User: What is the target, and how does the starting design sit on it?

Target: MNTDYHYMRFSVSPKTADALSLRQAIQSALVQTFGIAGGSIYLDILWVVEDGNEMVLRTTKGDSTMIVAAVTSALTPRISLEKESSFLPALCSISAALDEEDI

Starting design: SAEQEARGREVLAQYSLRKAKALLKVSEKLLKIMEAQHANPKANPYITITAEELKQFKADIELIKKVIAEAEQ

The predicted pose of the binder on its target:
Amino acid sequence: MNTDYHYMRFSVSPKTADALSLRQAIQSALVQTFGIAGGSIYLDILWVVEDGNEMVLRTTKGDSTMIVAAVTSALTPRISLEKESSFLPALCSISAALDEEDI
Amino acid sequence: SAEQEARGREVLAQYSLRKAKALLKVSEKLLKIMEAQHANPKANPYITITAEELKQFKADIELIKKVIAEAEQ
Repeated sequence: MNTDYHYMRFSVSPKTADALSLRQAIQSALVQTFGIAGGSIYLDILWVVEDGNEMVLRTTKGDSTMIVAAVTSALTPRISLEKESSFLPALCSISAALDEEDI
Repeated sequence: SAEQEARGREVLAQYSLRKAKALLKVSEKLLKIMEAQHANPKANPYITITAEELKQFKADIELIKKVIAEAEQ
């Protein structure tokens, strides 16, 4: 468990490209939901989609449920779970690439 | 690792060949972004990409290529 990371992709509305603002929103939601202990939950933002409508996080498998529960209470920005996986490439959105089909 | 490869293959089993090819394209573009962030962490100090993550992500991309090649033979 502790040596295995878990990855999550969240949608964000309104768009929030600033990684500090996103981190603060998540940490505030964790503290609001779980108190001071929520503030010590480890998470890293791995990337933010250029227009700020999605982000991908790394956490531990044990903490992912708490993060999801907390962020569903956030109102601004709204943060919703789109996908999770232990295989990081699976978090890439491929719908646009499938629609465009190369050549 | 053998364990991480097995996890990747389990996930990739849910992808059609067409979807796996699309995943490879997107993953290769993302790798360049992750490499740039790792090389210049001060550009965005709240995004963390470690050398170990880059190594693992590169290995994951090679696995996608391998699975595609196996499906095409």

Advisor: The target is a Pop8-like domain-containing protein from Physalacriaceae, a ribonuclease P/MRP subunit; this sequence may be just one domain of it. The binder has 73 residues. Its three helices gather around target Phe87, Pro89, Ile94 and Leu98, while a loop runs alongside the target strand holding Asp44 to Trp47. All structures and binding outcomes here are computed predictions, with nothing measured experimentally.

User: Binder Ser27, in helix 2, grazes target Pro89 and Cys92. Predict the consequence of Ser27→Thr.

Advisor: Probably stronger engagement. Thr27 packs against Pro89, its extra methyl group plausibly filling a small gap, although binder Tyr15 loses a hydrogen bond to target Lys83 and binder Ile64 leaves target Phe87. This becomes the working design.

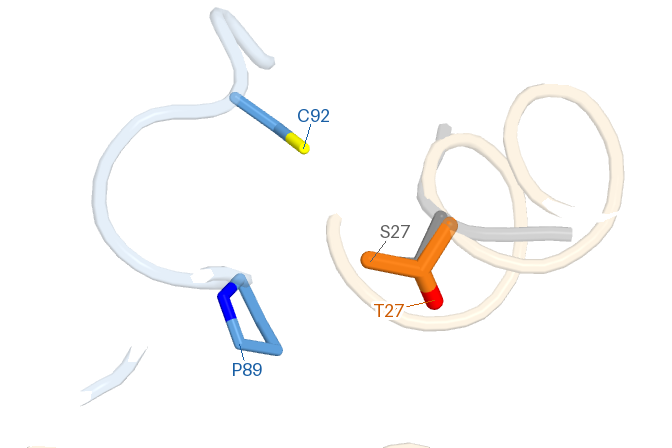
Ser27→Thr beside Pro89 and Cys92, with the old side chain gray, the new one orange and target residues blue. The close-ups each come from a single predicted structure, whose polar contacts are dashed; the discussion ignores those that don't recur across predictions.

User: Binder Arg7, in helix 1, forms a salt bridge with target Asp4. Briefly: Arg7→Asn and binding?

Advisor: No real effect is predicted. Asn7 gives up the bridge and only brushes target Ser86, suggesting that the charge pair contributes little. Arg7 stays.

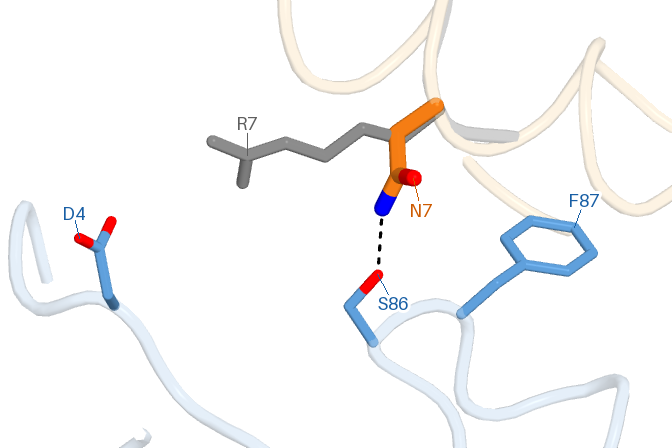
Arg7→Asn with target Asp4, Ser86 and Phe87.

User: Binder Lys19, in helix 2, rests on target Ile94 and Leu98. Does Lys19→Glu strengthen binding?

Advisor: No, predicted binding stays about the same. Glu19 touches both residues, and binder Lys25 gains a salt bridge with target Glu101. The side chain's carbon stem may matter more here than its charge. Lys19 stays.

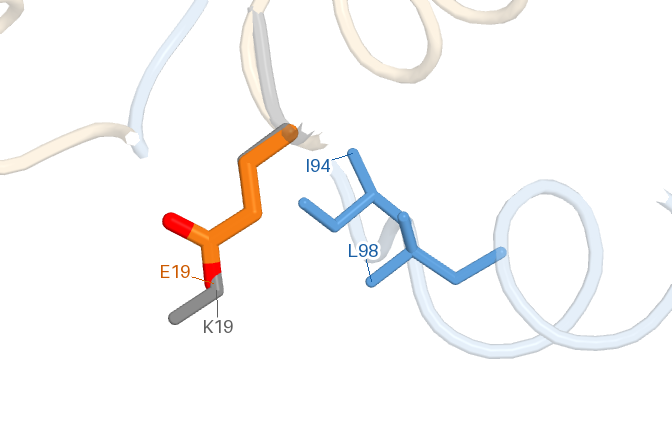
Lys19→Glu with target Ile94 and Leu98.

User: In the loop, binder Thr48 touches target Asp44 and makes a backbone-to-backbone hydrogen bond with target Ile45. Does Thr48→Pro make a better binder?

Advisor: No, a worse one in the prediction. Pro48 has no lasting target contact, and binder Ile49 and Glu53 come off target Leu46, though binder Ile64 regains Phe87. Proline lacks an amide hydrogen and restricts the backbone, which likely disrupts pairing with the strand. Thr48 stays.

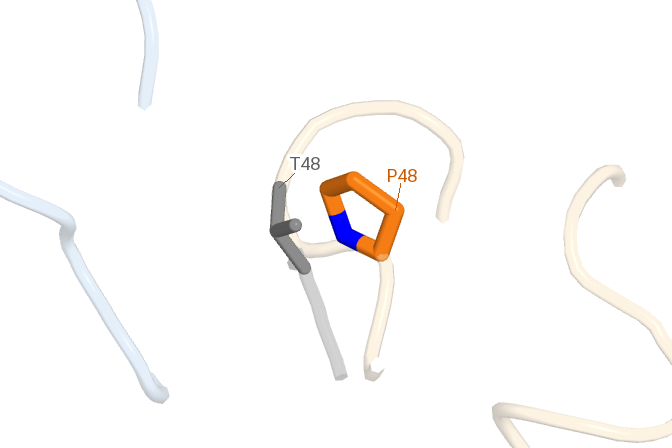
Thr48→Pro, with the old binder laid onto the new pose and no target residue close enough to draw.

User: Binder Leu23, in helix 2, sits against target Pro89 and Ile94. Would Leu23→Met help or hurt?

Advisor: It is expected to hurt. Met23 keeps Pro89 but loses Ile94, while binder Ile64 again picks up Phe87. Branched leucine may span the two target residues better than slender, flexible methionine, so the working design is unchanged.

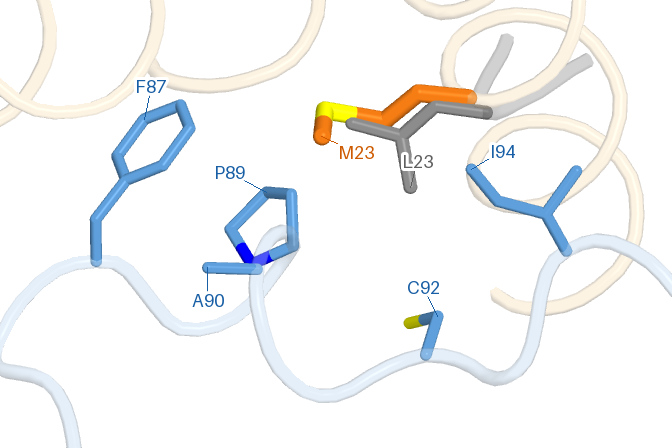
Leu23→Met with target Phe87, Pro89, Ala90, Cys92 and Ile94.

User: Binder Ile64, in helix 3, packs against target Pro89. With Ile64→Tyr, would the binder hold on more firmly?

Advisor: No, far less firmly, by prediction. The variant has no reliable placement on the target, so its contacts cannot be read. Perhaps the ring is too bulky for this spot. Ile64 remains.

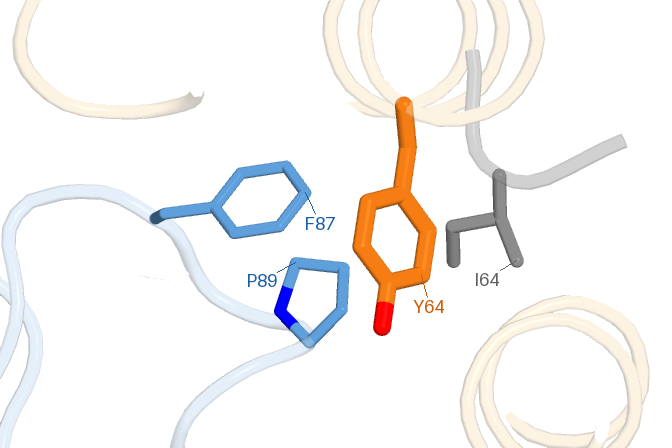
Ile64→Tyr with target Phe87 and Pro89.

User: Binder Leu30, in helix 2, leans on target Trp47. What should Leu30→Gln do to engagement?

Advisor: Probably strengthen it. Gln30 touches both Trp47 and Cys92. Binder Met34 also reaches Trp47 and binder Ile64 regains Phe87, while binder Val26 leaves Cys92. Glutamine's reach and polar tip may suit a partly exposed tryptophan. Gln30 joins Thr27 in the working design.

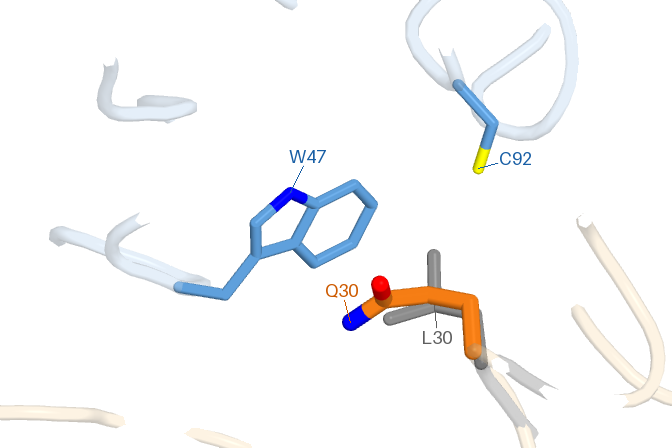
Leu30→Gln with target Trp47 and Cys92.

User: Binder Asp60, in helix 3, lies against target Phe87 and Pro89. Briefly: Asp60→Arg and binding?

Advisor: It impairs predicted binding. Arg60 touches the same pair. Elsewhere, binder Glu53 gains a hydrogen bond to target Tyr7, and binder Lys25 loses a salt bridge with target Glu100. These contacts don't clearly explain the drop, though size or charge could. Asp60 stays.

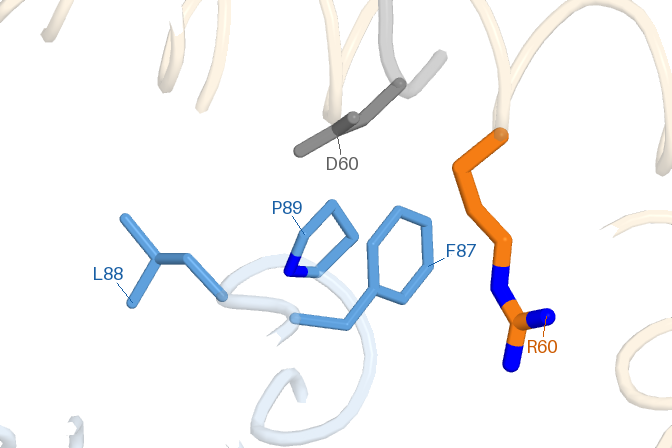
Asp60→Arg with target Phe87, Leu88 and Pro89.

User: Back to binder Thr48, with its Asp44 contact and backbone bond to Ile45. Does Thr48→Ile strengthen binding?

Advisor: No, computed binding is about level. Ile48 preserves both interactions. Together with the proline result, this suggests that the backbone matters more than threonine's hydroxyl. The working design keeps Thr48.

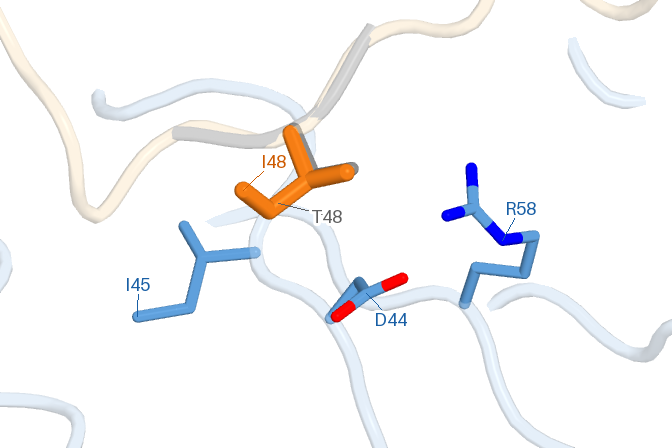
Thr48→Ile with target Asp44, Ile45 and Arg58.

User: Binder Phe57, in helix 3, covers target Leu88 and Pro89. Does Phe57→Tyr make a better binder?

Advisor: No, it is predicted to be much the same. Tyr57 covers the same residues, and binder Val26 returns to target Cys92. The ring seems to do the work, with the hydroxyl merely tolerated. Phe57 stays.

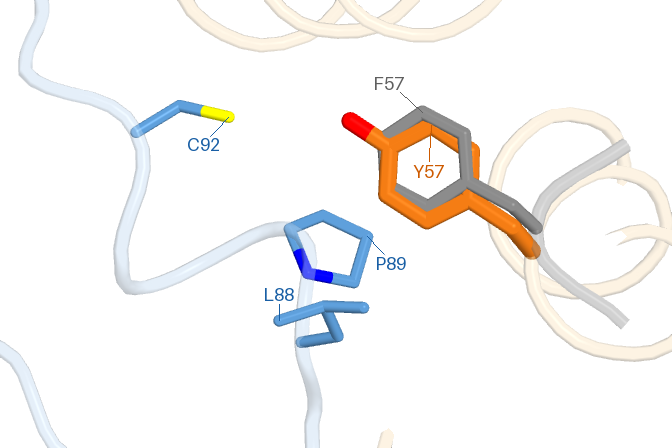
Phe57→Tyr with target Leu88, Pro89 and Cys92.

User: Binder Glu53, in helix 3, packs against target Leu46 and Arg58 and forms a salt bridge with that arginine. Would Glu53→Arg help or hurt?

Advisor: It is predicted to hurt badly, leaving no trustworthy bound arrangement. A long, positive side chain beside Arg58 would plausibly bring repulsion and crowding. The mutation is dropped.

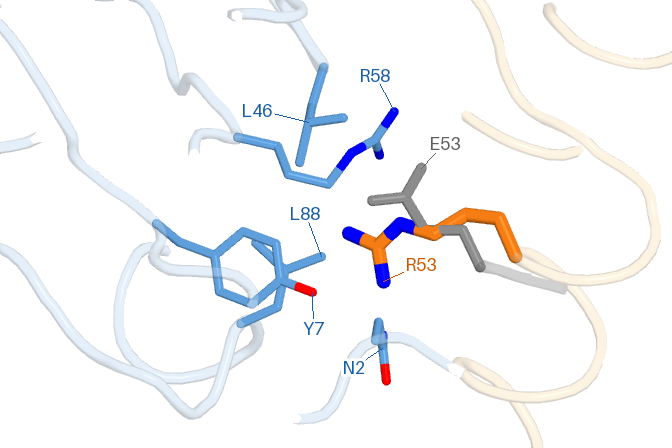
Glu53→Arg laid onto the earlier design's pose, with target Asn2, Tyr7, Leu46, Arg58 and Leu88.

User: Starting from that same glutamate on Leu46 and Arg58, would Glu53→Leu give a firmer hold?

Advisor: Yes, the modelled hold is firmer. Leu53 packs against both residues, and neighbouring binder Glu52 takes over the salt bridge. Leucine probably suits Leu46 and the carbon stem of Arg58, whose charge still finds a partner. Leu53 enters the working design.

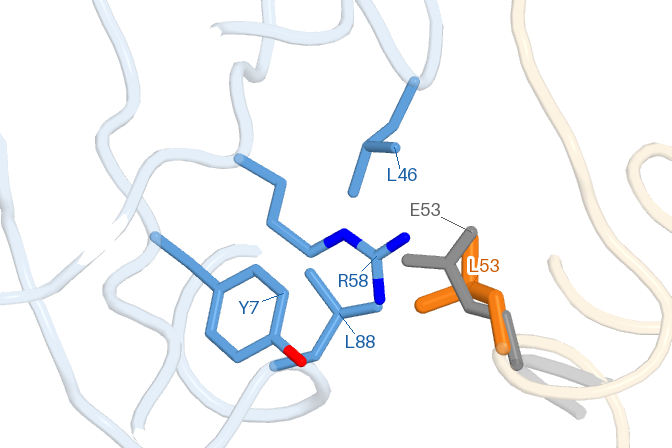
Glu53→Leu with target Tyr7, Leu46, Arg58 and Leu88.

User: Binder Tyr15, in the loop between helices 1 and 2, now only skims target Lys83, Ala90 and Ile94. Predict the consequence of Tyr15→Leu.

Advisor: Probably no change in engagement. Leu15 makes no persistent contact with the target, so the tyrosine's light touches apparently count for little. Tyr15 stays.

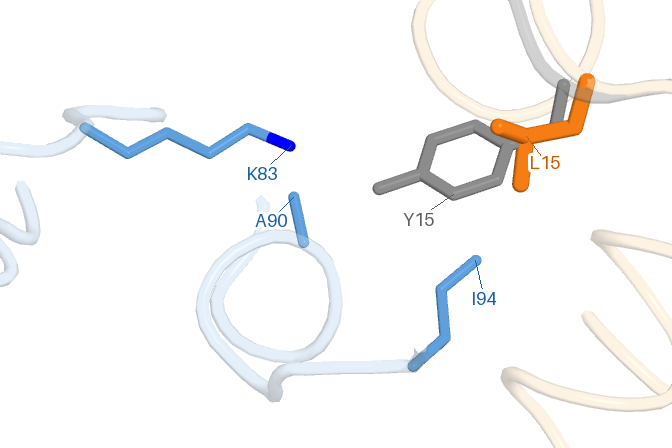
Tyr15→Leu with target Lys83, Ala90 and Ile94.

User: Binder Thr27 now packs against target Pro89 and Cys92. Briefly: Thr27→Ser and binding?

Advisor: Little effect is predicted. Ser27 only grazes the pair, but binder Val26 regains Cys92, perhaps compensating. Threonine's earlier advantage seems to depend on its surroundings, which now include Gln30 and Leu53. The working design keeps Thr27.

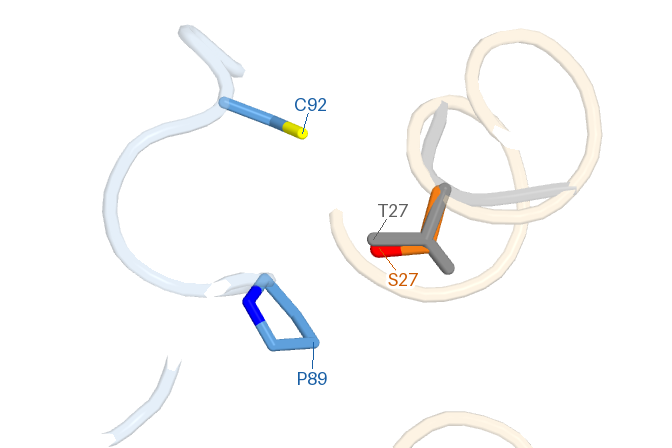
Thr27→Ser with target Pro89 and Cys92.

User: Binder Leu12, in helix 1, touches target Phe87. Does Leu12→Val strengthen binding?

Advisor: No, expected binding stays about the same. Val12 still reaches Phe87, though binder Leu23 slips off Pro89. A smaller hydrophobic side chain appears sufficient here. Leu12 stays.

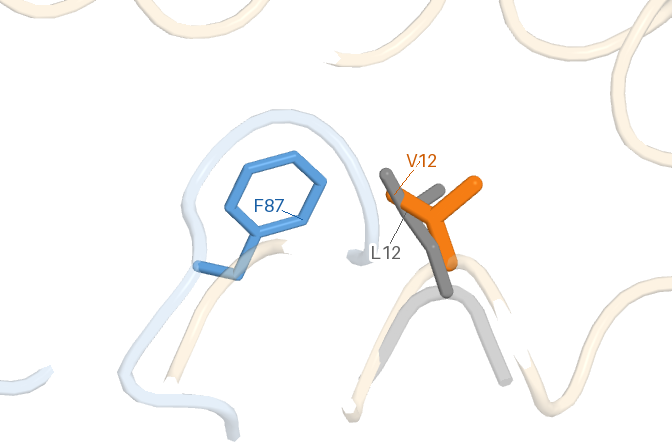
Leu12→Val with target Phe87.

User: Binder loop residue Ile49 rests on target Leu46. Does Ile49→Gln make a better binder?

Advisor: No, the prediction is a worse one. Gln49 hydrogen-bonds to the Leu46 backbone, and binder Thr48 to target Asp44. However, Leu46 loses its packing with binder positions 47 and 49, and binder Leu53 leaves Arg58. The new bonds probably cannot repay that lost hydrophobic contact. Ile49 stays.

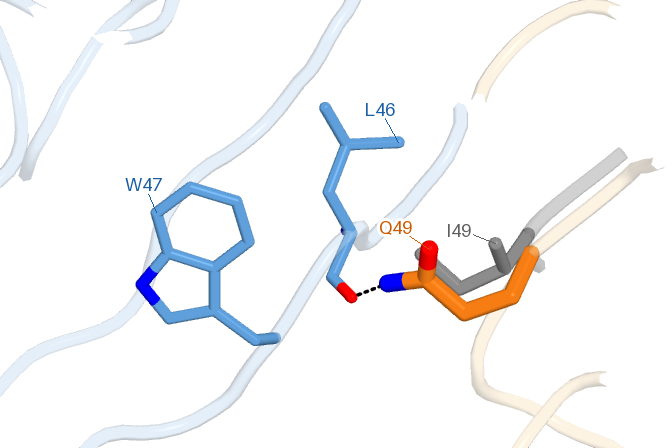
Ile49→Gln with target Leu46 and Trp47.

User: Which design comes out best overall?

Advisor: The one carrying Ser27→Thr, Leu30→Gln and Glu53→Leu. It is predicted to bind far better than the start, with a confidently modelled interface.

Final design: SAEQEARGREVLAQYSLRKAKALLKVTEKQLKIMEAQHANPKANPYITITAELLKQFKADIELIKKVIAEAEQ

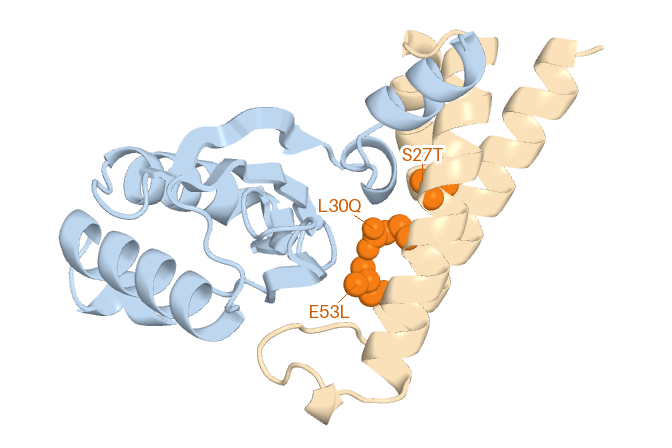
The whole final complex, with the target pale blue, the binder pale orange and side chains that differ from the start as orange spheres.

User: So what does this target want from a binder?

Advisor: The predictions favor close, largely nonpolar packing on two patches. On the first, target Phe87 to Pro89 plus Ile94, they favor leucine at binder position 23, an aromatic ring at 57, aspartate over arginine at 60 and isoleucine over tyrosine at 64. Position 27 accepts threonine or serine, and 12 leucine or valine.

On the second, the strand around target Leu46, they favor a residue at binder position 48 that can pair through its backbone, and hydrophobic side chains at 49 and 53, with Glu52 nearby to meet target Arg58. Between the patches, glutamine at 30 suits target Trp47 and Cys92. The mutations tried at binder positions 7, 15 and 19 make little difference.

The predictions argue most strongly against arginine at 53 and tyrosine at 64, and also against methionine at 23, proline at 48, glutamine at 49 and arginine at 60.